Scientist: The surface in question spans helices, strands and loops, and mixes aromatic with charged side chains. It belongs to an AlpA family transcriptional regulator from the Rhizobium/Agrobacterium group, and our binder is an antibody Fv.

The target sequence is MIFNDPVGFYTAREVCRITTLSRRSLYRYLDKGRFPYPVEFSKRRKVWWIPDVHQWIRDQLGKPRR

The starting binder is VH: QVQLQQPGAELVKPGASVKLSCKASGYTSIAYYMNWVKQRPGQGLEWIGNVLRFNGGTNYNEKFKNKATLTVDTSSSTAYMQLSSLTSDDSAFYYCVRLVSPRQTYWGQGTLVTVSA VL: EIVMTQAAPSVPVTPGESVSISCRSSKSLDKDDYGINLNWFLQRPGQSPQLLIYRISKRASGVPDRFSGSGSETAFTLRTSRVEAEDVGVYYCMQYDGPLPTFGSGTKLELK

A model of the two together, with the target as the first chain:
């Protein structure tokens, strides 16, 4: 059975809440290319496609510990 | 890992049309544009246009506005470019590419279109 | 529309030299929250282009630290120190200003 992620967008605040990243860490990860980029069609307000954020979370769970 | 899969070659006759495909494998976001780039052998890169999978919205280089039509199939993770009224000037490599992610940029291998009588 | 110009179509080099490749934009590039979207690509013979530098100065994953980028407003430079044979190819700058990216004409790096 294949489960779809919820459709919709997270704000930066919501991204920080669900990932437990601070705003500073979120920006640092974005700067280093370690977090999904905000949607390209929304230039004024940064929002993230929810499946992108959830995929990033799943990817962190699968990574070897550093 | 995202890979962009394109057919290797298309041989077409002058005046015909061809529809080139670009299929993403692995996780793909609908929130980013798929870009198309032309390169004639030994020449530079020309941006043709892009399409946003989220809503099918397009942007075109004015030079290609009457040559290329960009579409997406949301069910198959495939982007398409149709080239119409083909001439020898259209003989080139055509790449699909995800250009402007702060993560890795991904280029397809390109499709060589040869327009020959 | 923003025209990107690379004035030198080719630059001959000897292995071990340092080289700079220039790129100019017809207008100042817009800044988003992450900086200016000015990228550099290398296309080696027979290959697809590969990203070297993004947002003027940041190296892409796996790119050697001998590559660096700099610039502001309308003038941008890619620099590589100690050129190696694998650095041969055509270097393109590219800007992304919203959904309308444009490429420079390319600068071919050739061994003498």
């Amino acid at each position: 059975m294949i489960f779809n992620d919820p459709v919709g967008f997270y704000t930066a605040r919501e991204v920080c809440r669900i990932t437990t990243l601070s705003r500073r860490s979120l920006y640092r990860y974005l700067d280093k290319g370690r977090f999904p980029y905000p949607v390209e069609f929304s230039k004024r307000r940064k929002v993230w496609w929810i499946p992108d954020v959830h995929q990033w979370i799943r990817d962190q769970l699968g990574k070897p510990r550093r | 890992q995202v890979q962009l899969q394109q057919p290797g070659a298309e041989l077409v006759k002058p005046g015909a049309s061809v529809k080139l495909s670009c299929k993403a494998s692995g996780y793909t976001s609908i929130a980013y544009y798929m870009n198309w780039v032309k390169q004639r052998p030994g020449q530079g890169l020309e941006w043709i246009g892009n399409v946003l999978r989220f809503n099918g919205g397009t942007n075109y280089n004015e030079k290609f506005k009457n040559k290329a039509t960009l579409t997406v199939d949301t069910s198959s993770s495939t982007a398409y470019m149709q080239l119409s009224s083909l001439t020898s000037d259209d003989s080139a490599f055509y790449y699909c590419v995800r250009l402007v992610s702060p993560r890795q940029t991904y280029w397809g291998q390109g499709t060589l279109v040869t327009v020959s009588a | 529309e923003i025209v990107m110009t690379q004035a030198a179509p080719s630059v001959p080099v000897t292995p071990g030299e340092s080289v700079s490749i220039s790129c100019r934009s017809s207008k100042s590039l817009d800044k988003d929250d992450y900086g200016i979207n000015l990228n550099w690509f290398l296309q080696r013979p027979g290959q697809s282009p590969q990203l070297l530098i993004y947002r003027i100065s940041k190296r892409a994953s796996g790119v050697p630290d001998r590559f660096s980028g700099s610039g502001s407003e309308t003038a941008f430079t890619l620099r590589t120190s100690r050129v190696e044979a694998e650095d041969v190819g055509v270097y393109y700058c590219m800007q992304y200003d919203g959904p309308l990216p444009t490429f420079g004409s390319g600068t071919k790096l050739e061994l003498k």

Colleague: All structures and binding outcomes here are computed; none is measured. Numbering runs sequentially along each chain, with H: for heavy, L: for light and no prefix for the target. The start has no reliable pose, so its contacts are unknown.

Scientist: Take H:Y33V in CDR-H1 with L:N37I in CDR-L1. True or false: they weaken predicted binding.

Colleague: True, and the pose stays uncertain. Both swap polar groups for branched hydrocarbon, but no contacts explain the loss. We keep the start.

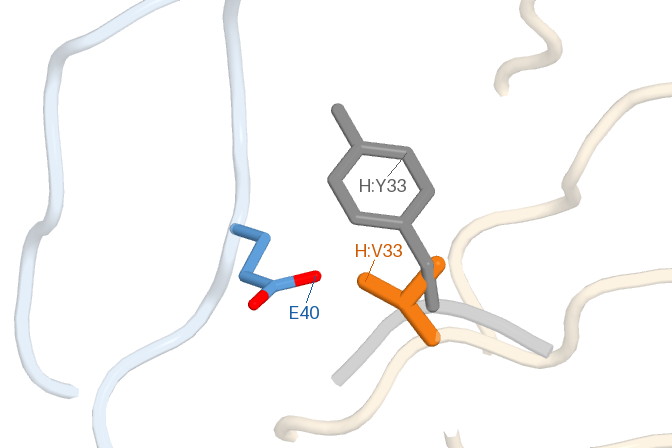
H:Y33V near E40, with the old binder overlaid on the new pose; old side chains are gray, new ones orange and target residues blue. Only one of the repeated predictions is pictured each time, with dashes for its possible hydrogen bonds; some don't hold up in repeat predictions, and the text doesn't count them.

Scientist: Describe how H:Y33W with L:D33S, in CDR-L1, binds compared with the running best.

Colleague: More weakly, the prediction says. One enlarges a ring and the other removes a charge, but without a dependable pose I can't blame either.

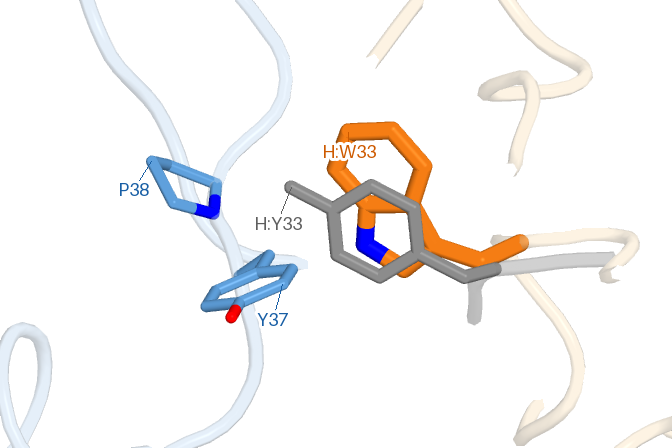
H:Y33W near Y37 and P38, with the old binder overlaid on the new pose.

Scientist: How does L:N37W alone look for binding?

Colleague: Poor; modelled binding deteriorates. The bulky indole may fit badly where a small amide sat, though there is still no trustworthy pose to check.

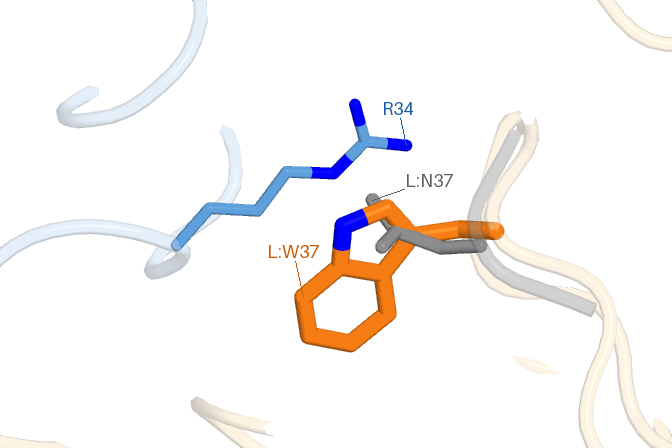
L:N37W near R34, with the old binder overlaid on the new pose.

Scientist: L:Y34Q changes another CDR-L1 residue with unknown contacts. True or false: it makes a weaker binder.

Colleague: False, it is predicted to be stronger, and becomes the running best. A credible pose appears, with L:Q34 against Y27 on a target helix. A slim, flexible, polar side chain probably fits there more easily than a rigid ring.

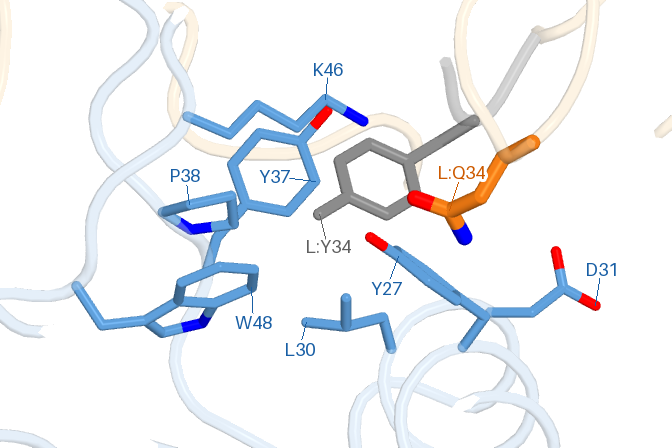
L:Y34Q with Y27, L30, D31, Y37, P38, K46 and W48.

Scientist: L:Q34L replaces that glutamine resting on Y27. How does it compare with the running best?

Colleague: It is expected to bind far more weakly, and the pose becomes unreliable. Leucine is similar in size but branched and unable to hydrogen-bond. Since tyrosine also does worse, I infer that both glutamine's shape and its amide matter. Glutamine stays.

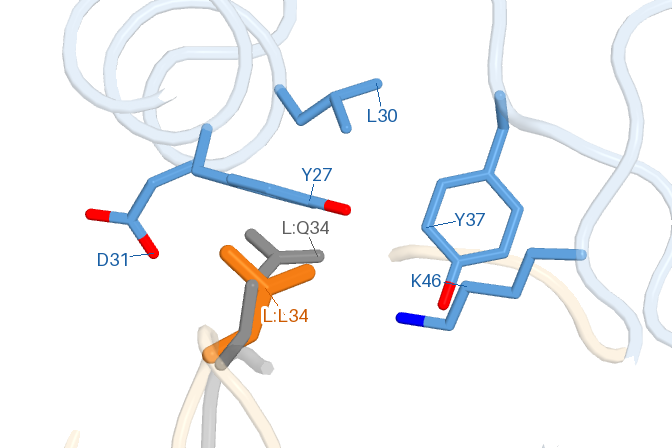
L:Q34L overlaid on the earlier pose, with Y27, L30, D31, Y37 and K46.

Scientist: In CDR-L3, L:Y96 only grazes E40. How does L:Y96K look?

Colleague: Promising: computed binding improves, and we carry it forward. L:K96 forms a salt bridge with E40, the likely source of the gain. Elsewhere, H:L52 meets V39, H:R103 hydrogen-bonds to the K32 backbone, and L:D33 settles against K46 while losing its salt bridge to R23.

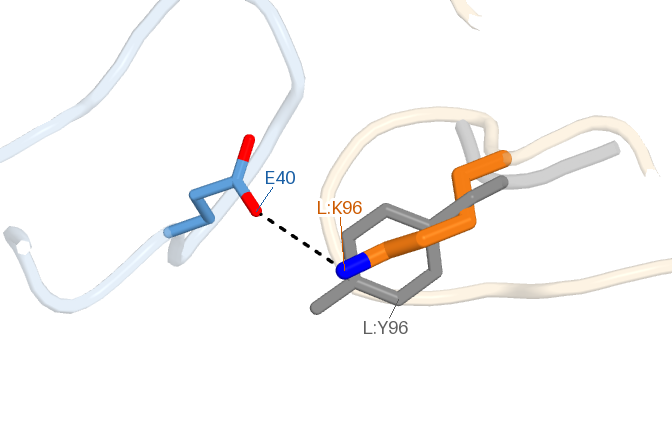
L:Y96K with E40.

Scientist: Next come L:Y54R, at a framework tyrosine that hydrogen-bonds to D31, and L:K96H, at the lysine paired with E40. True or false: binding weakens.

Colleague: True, and the predicted drop is large, leaving no convincing pose. Histidine is shorter and mostly neutral, so it probably gives up the salt bridge. Arginine might also disturb the D31 contact; this design can't separate the two.

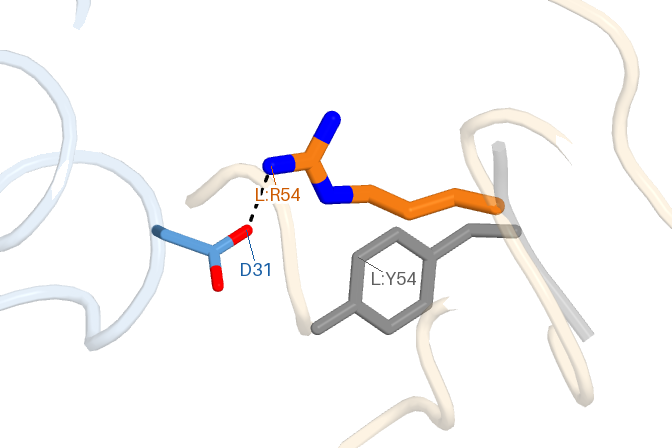
L:Y54R with D31.

Scientist: H:S29, in CDR-H1, hydrogen-bonds to D52. Describe how H:S29I binds relative to the running best.

Colleague: Much more weakly in the model, which no longer places the binder with confidence. Isoleucine has no hydroxyl and would push hydrocarbon against a carboxylate, so a small hydrogen-bond donor seems better suited.

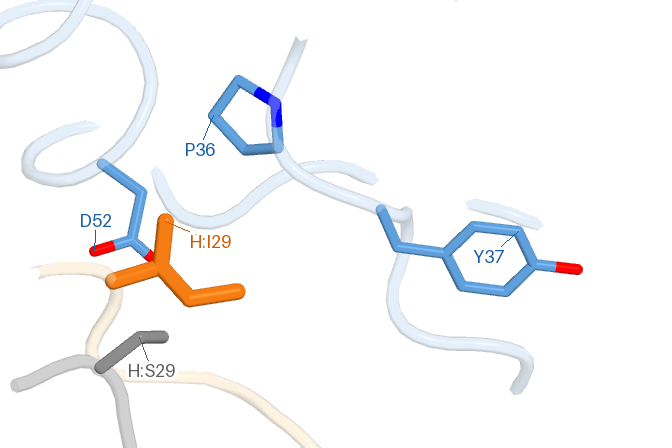
H:S29I with P36, Y37 and D52.

Scientist: H:F54 in CDR-H2 lies against F9 and W49, while L:N37 has no consistent target contact. How does H:F54V with L:N37D look?

Colleague: Favorable: predicted binding improves, and this is the new running best. H:V54 keeps only W49, and L:D37 sits near E40, a like charge. Neither obviously helps, but the surroundings shift. H:Y33 gains contact with V39, L:D32 packs against K46, and L:D33 leaves K46 to regain its salt bridge with R23. Better overall seating may explain it, though neither mutation can take the credit alone.

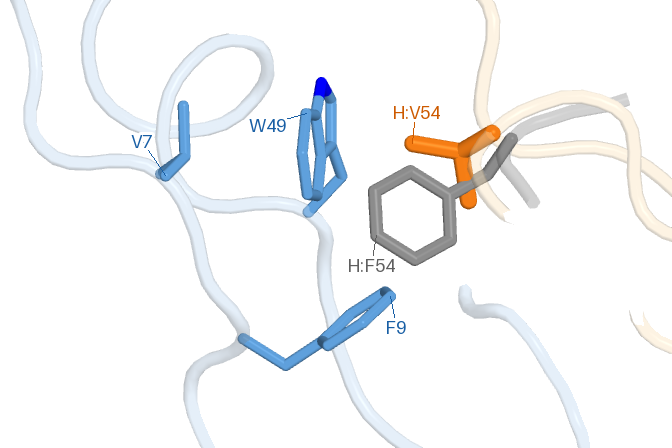
H:F54V with V7, F9 and W49.

Scientist: L:P101 in CDR-L3 makes no lasting contact with the target. True or false: L:P101L weakens binding.

Colleague: False; computed binding barely shifts. Leucine doesn't engage the target either, which is probably why. L:D33 gains a salt bridge to K46 as L:D32 loses its packing there. We keep proline.

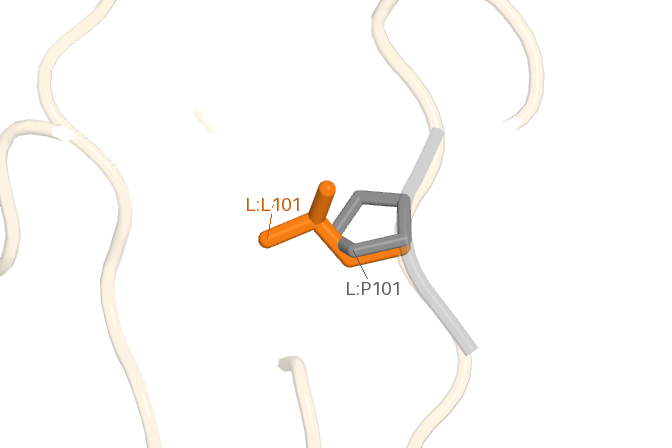
L:P101L, with no target residue close enough to draw.

Scientist: In CDR-H1, H:I30 leans on W49, while H:Y33 touches V39 and hydrogen-bonds to the E40 backbone. How does H:I30P with H:Y33F compare with the running best?

Colleague: It is predicted to bind more weakly. H:P30 still meets W49, and H:F33 touches V39 and F41, but the hydrogen bond is gone, as is L:P99's contact with S42. I suspect the missing hydroxyl, though two things change at once.

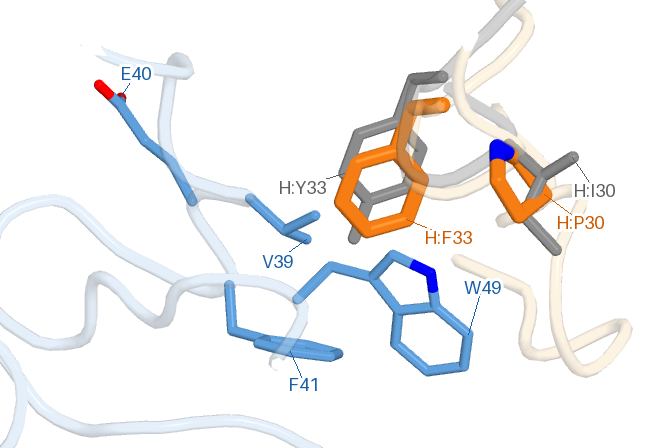
H:Y33F and H:I30P with V39, E40, F41 and W49.

Scientist: And how does H:Y33F look alone, at that tyrosine bonded to E40?

Colleague: Unfavorable; modelled binding declines. The ring again contacts V39 and F41, while H:V100 loses Y37 and L:P99 loses S42. Only the hydroxyl is removed, so its bond to the backbone probably anchors this region. We keep tyrosine.

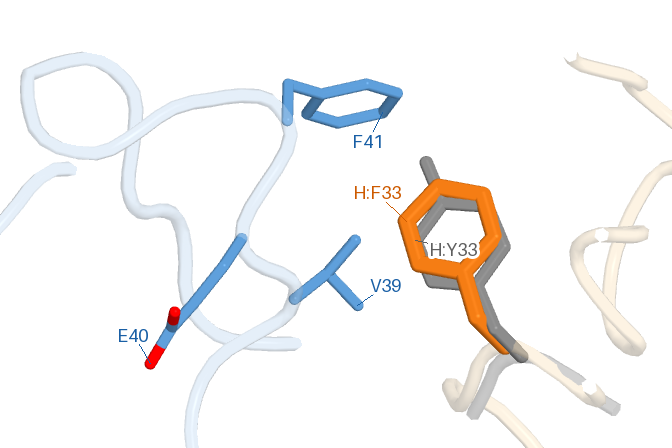
H:Y33F with V39, E40 and F41.

Scientist: Now H:Y33E replaces the same tyrosine, and L:D97E lengthens a CDR-L3 aspartate lying against K43. True or false: the pair weakens binding.

Colleague: True, by a wide margin in the prediction, and no firm pose remains. Glutamate at H:33 would lose the ring and bring negative charge near E40, a plausible cause, but L:D97E may contribute.

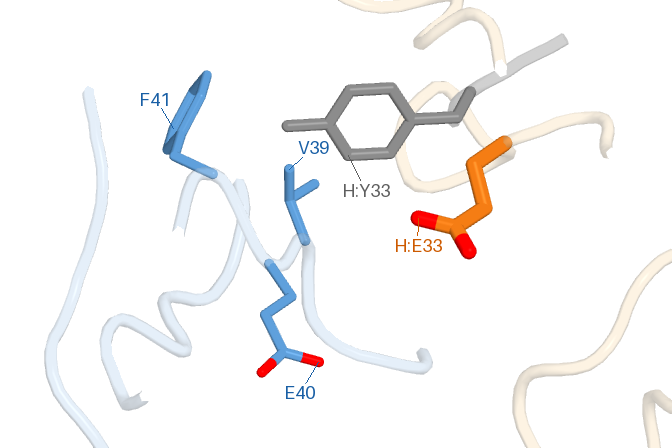
H:Y33E with V39, E40 and F41.

Scientist: Describe how H:I30P alone, replacing the isoleucine on W49, binds compared with the running best.

Colleague: About the same, as modelled, so isoleucine stays. Proline also packs against W49, suggesting either nonpolar shape serves. That points to H:Y33F as the cost when the two are combined.

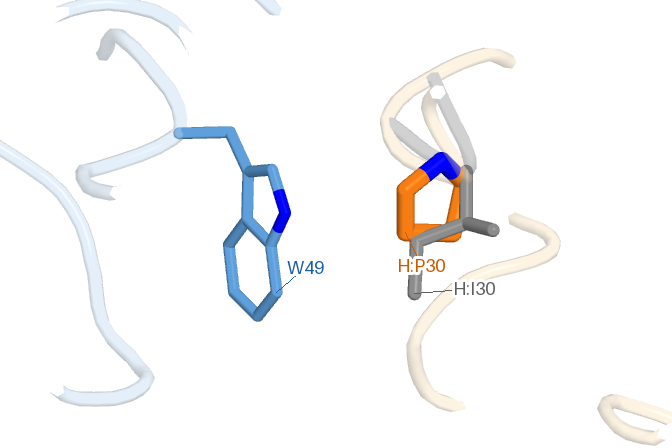
H:I30P with W49.

Scientist: H:R103 in CDR-H3 hydrogen-bonds to the D31 backbone and lies along K32. L:K96 pairs with E40, and its backbone hydrogen-bonds to K43. How does H:R103D with L:K96S look?

Colleague: Very poor; predicted binding falls steeply and the pose is lost. Aspartate puts negative charge near D31, and serine cannot form the E40 salt bridge. Either or both could be responsible.

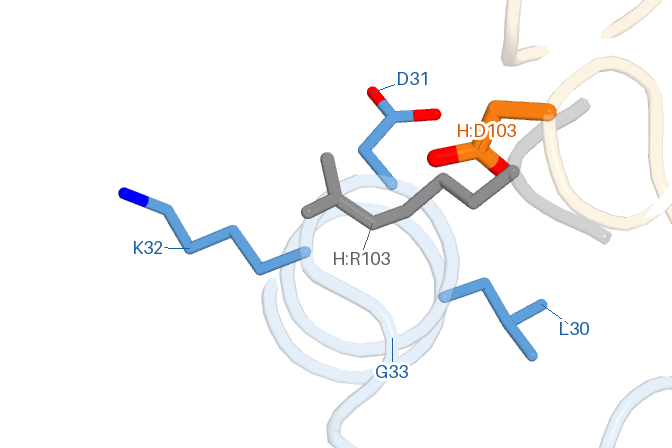
H:R103D overlaid on the earlier pose, with L30, D31, K32 and G33.

Scientist: Which design comes out best overall?

Colleague: The one carrying L:Y34Q, L:Y96K, H:F54V and L:N37D. It is predicted to bind far better than the start, with moderate confidence in its interface.

Its sequence is VH: QVQLQQPGAELVKPGASVKLSCKASGYTSIAYYMNWVKQRPGQGLEWIGNVLRVNGGTNYNEKFKNKATLTVDTSSSTAYMQLSSLTSDDSAFYYCVRLVSPRQTYWGQGTLVTVSA VL: EIVMTQAAPSVPVTPGESVSISCRSSKSLDKDDQGIDLNWFLQRPGQSPQLLIYRISKRASGVPDRFSGSGSETAFTLRTSRVEAEDVGVYYCMQKDGPLPTFGSGTKLELK

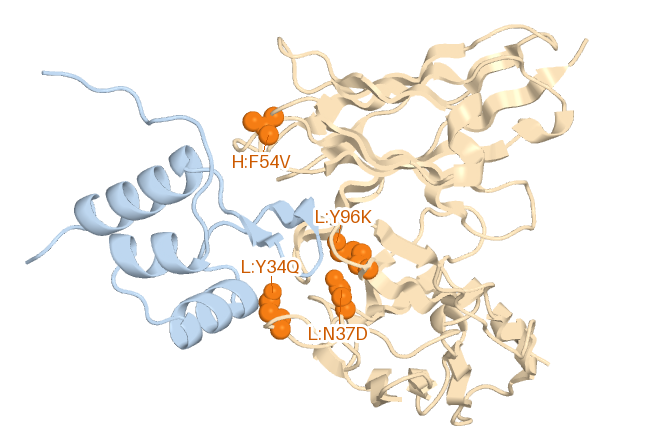
The whole final complex, with the target pale blue, the binder pale orange and side chains that differ from the start as orange spheres.

Scientist: So what does this target want from a binder?

Colleague: The predictions favor well-placed polar groups. The clearest are glutamine at L:34, which packs on Y27 and hydrogen-bonds to Y37 in this design; lysine at L:96 for E40; tyrosine at H:33 for V39 and the E40 backbone; and serine at H:29 for D52.

Around them, nonpolar side chains at H:30, H:31, H:52 and H:54 cover W49, V39 and F41. L:D32 and L:D33 pair with K46 and R23, while L:K58 and H:R103 engage D31, though none of those four charged residues is varied alone.

The predictions argue against nonpolar replacements at H:29 or L:34, tryptophan at L:37 and removing the H:Y33 hydroxyl. Giving up the charge at L:96 also looks risky, although both such designs carry a second mutation.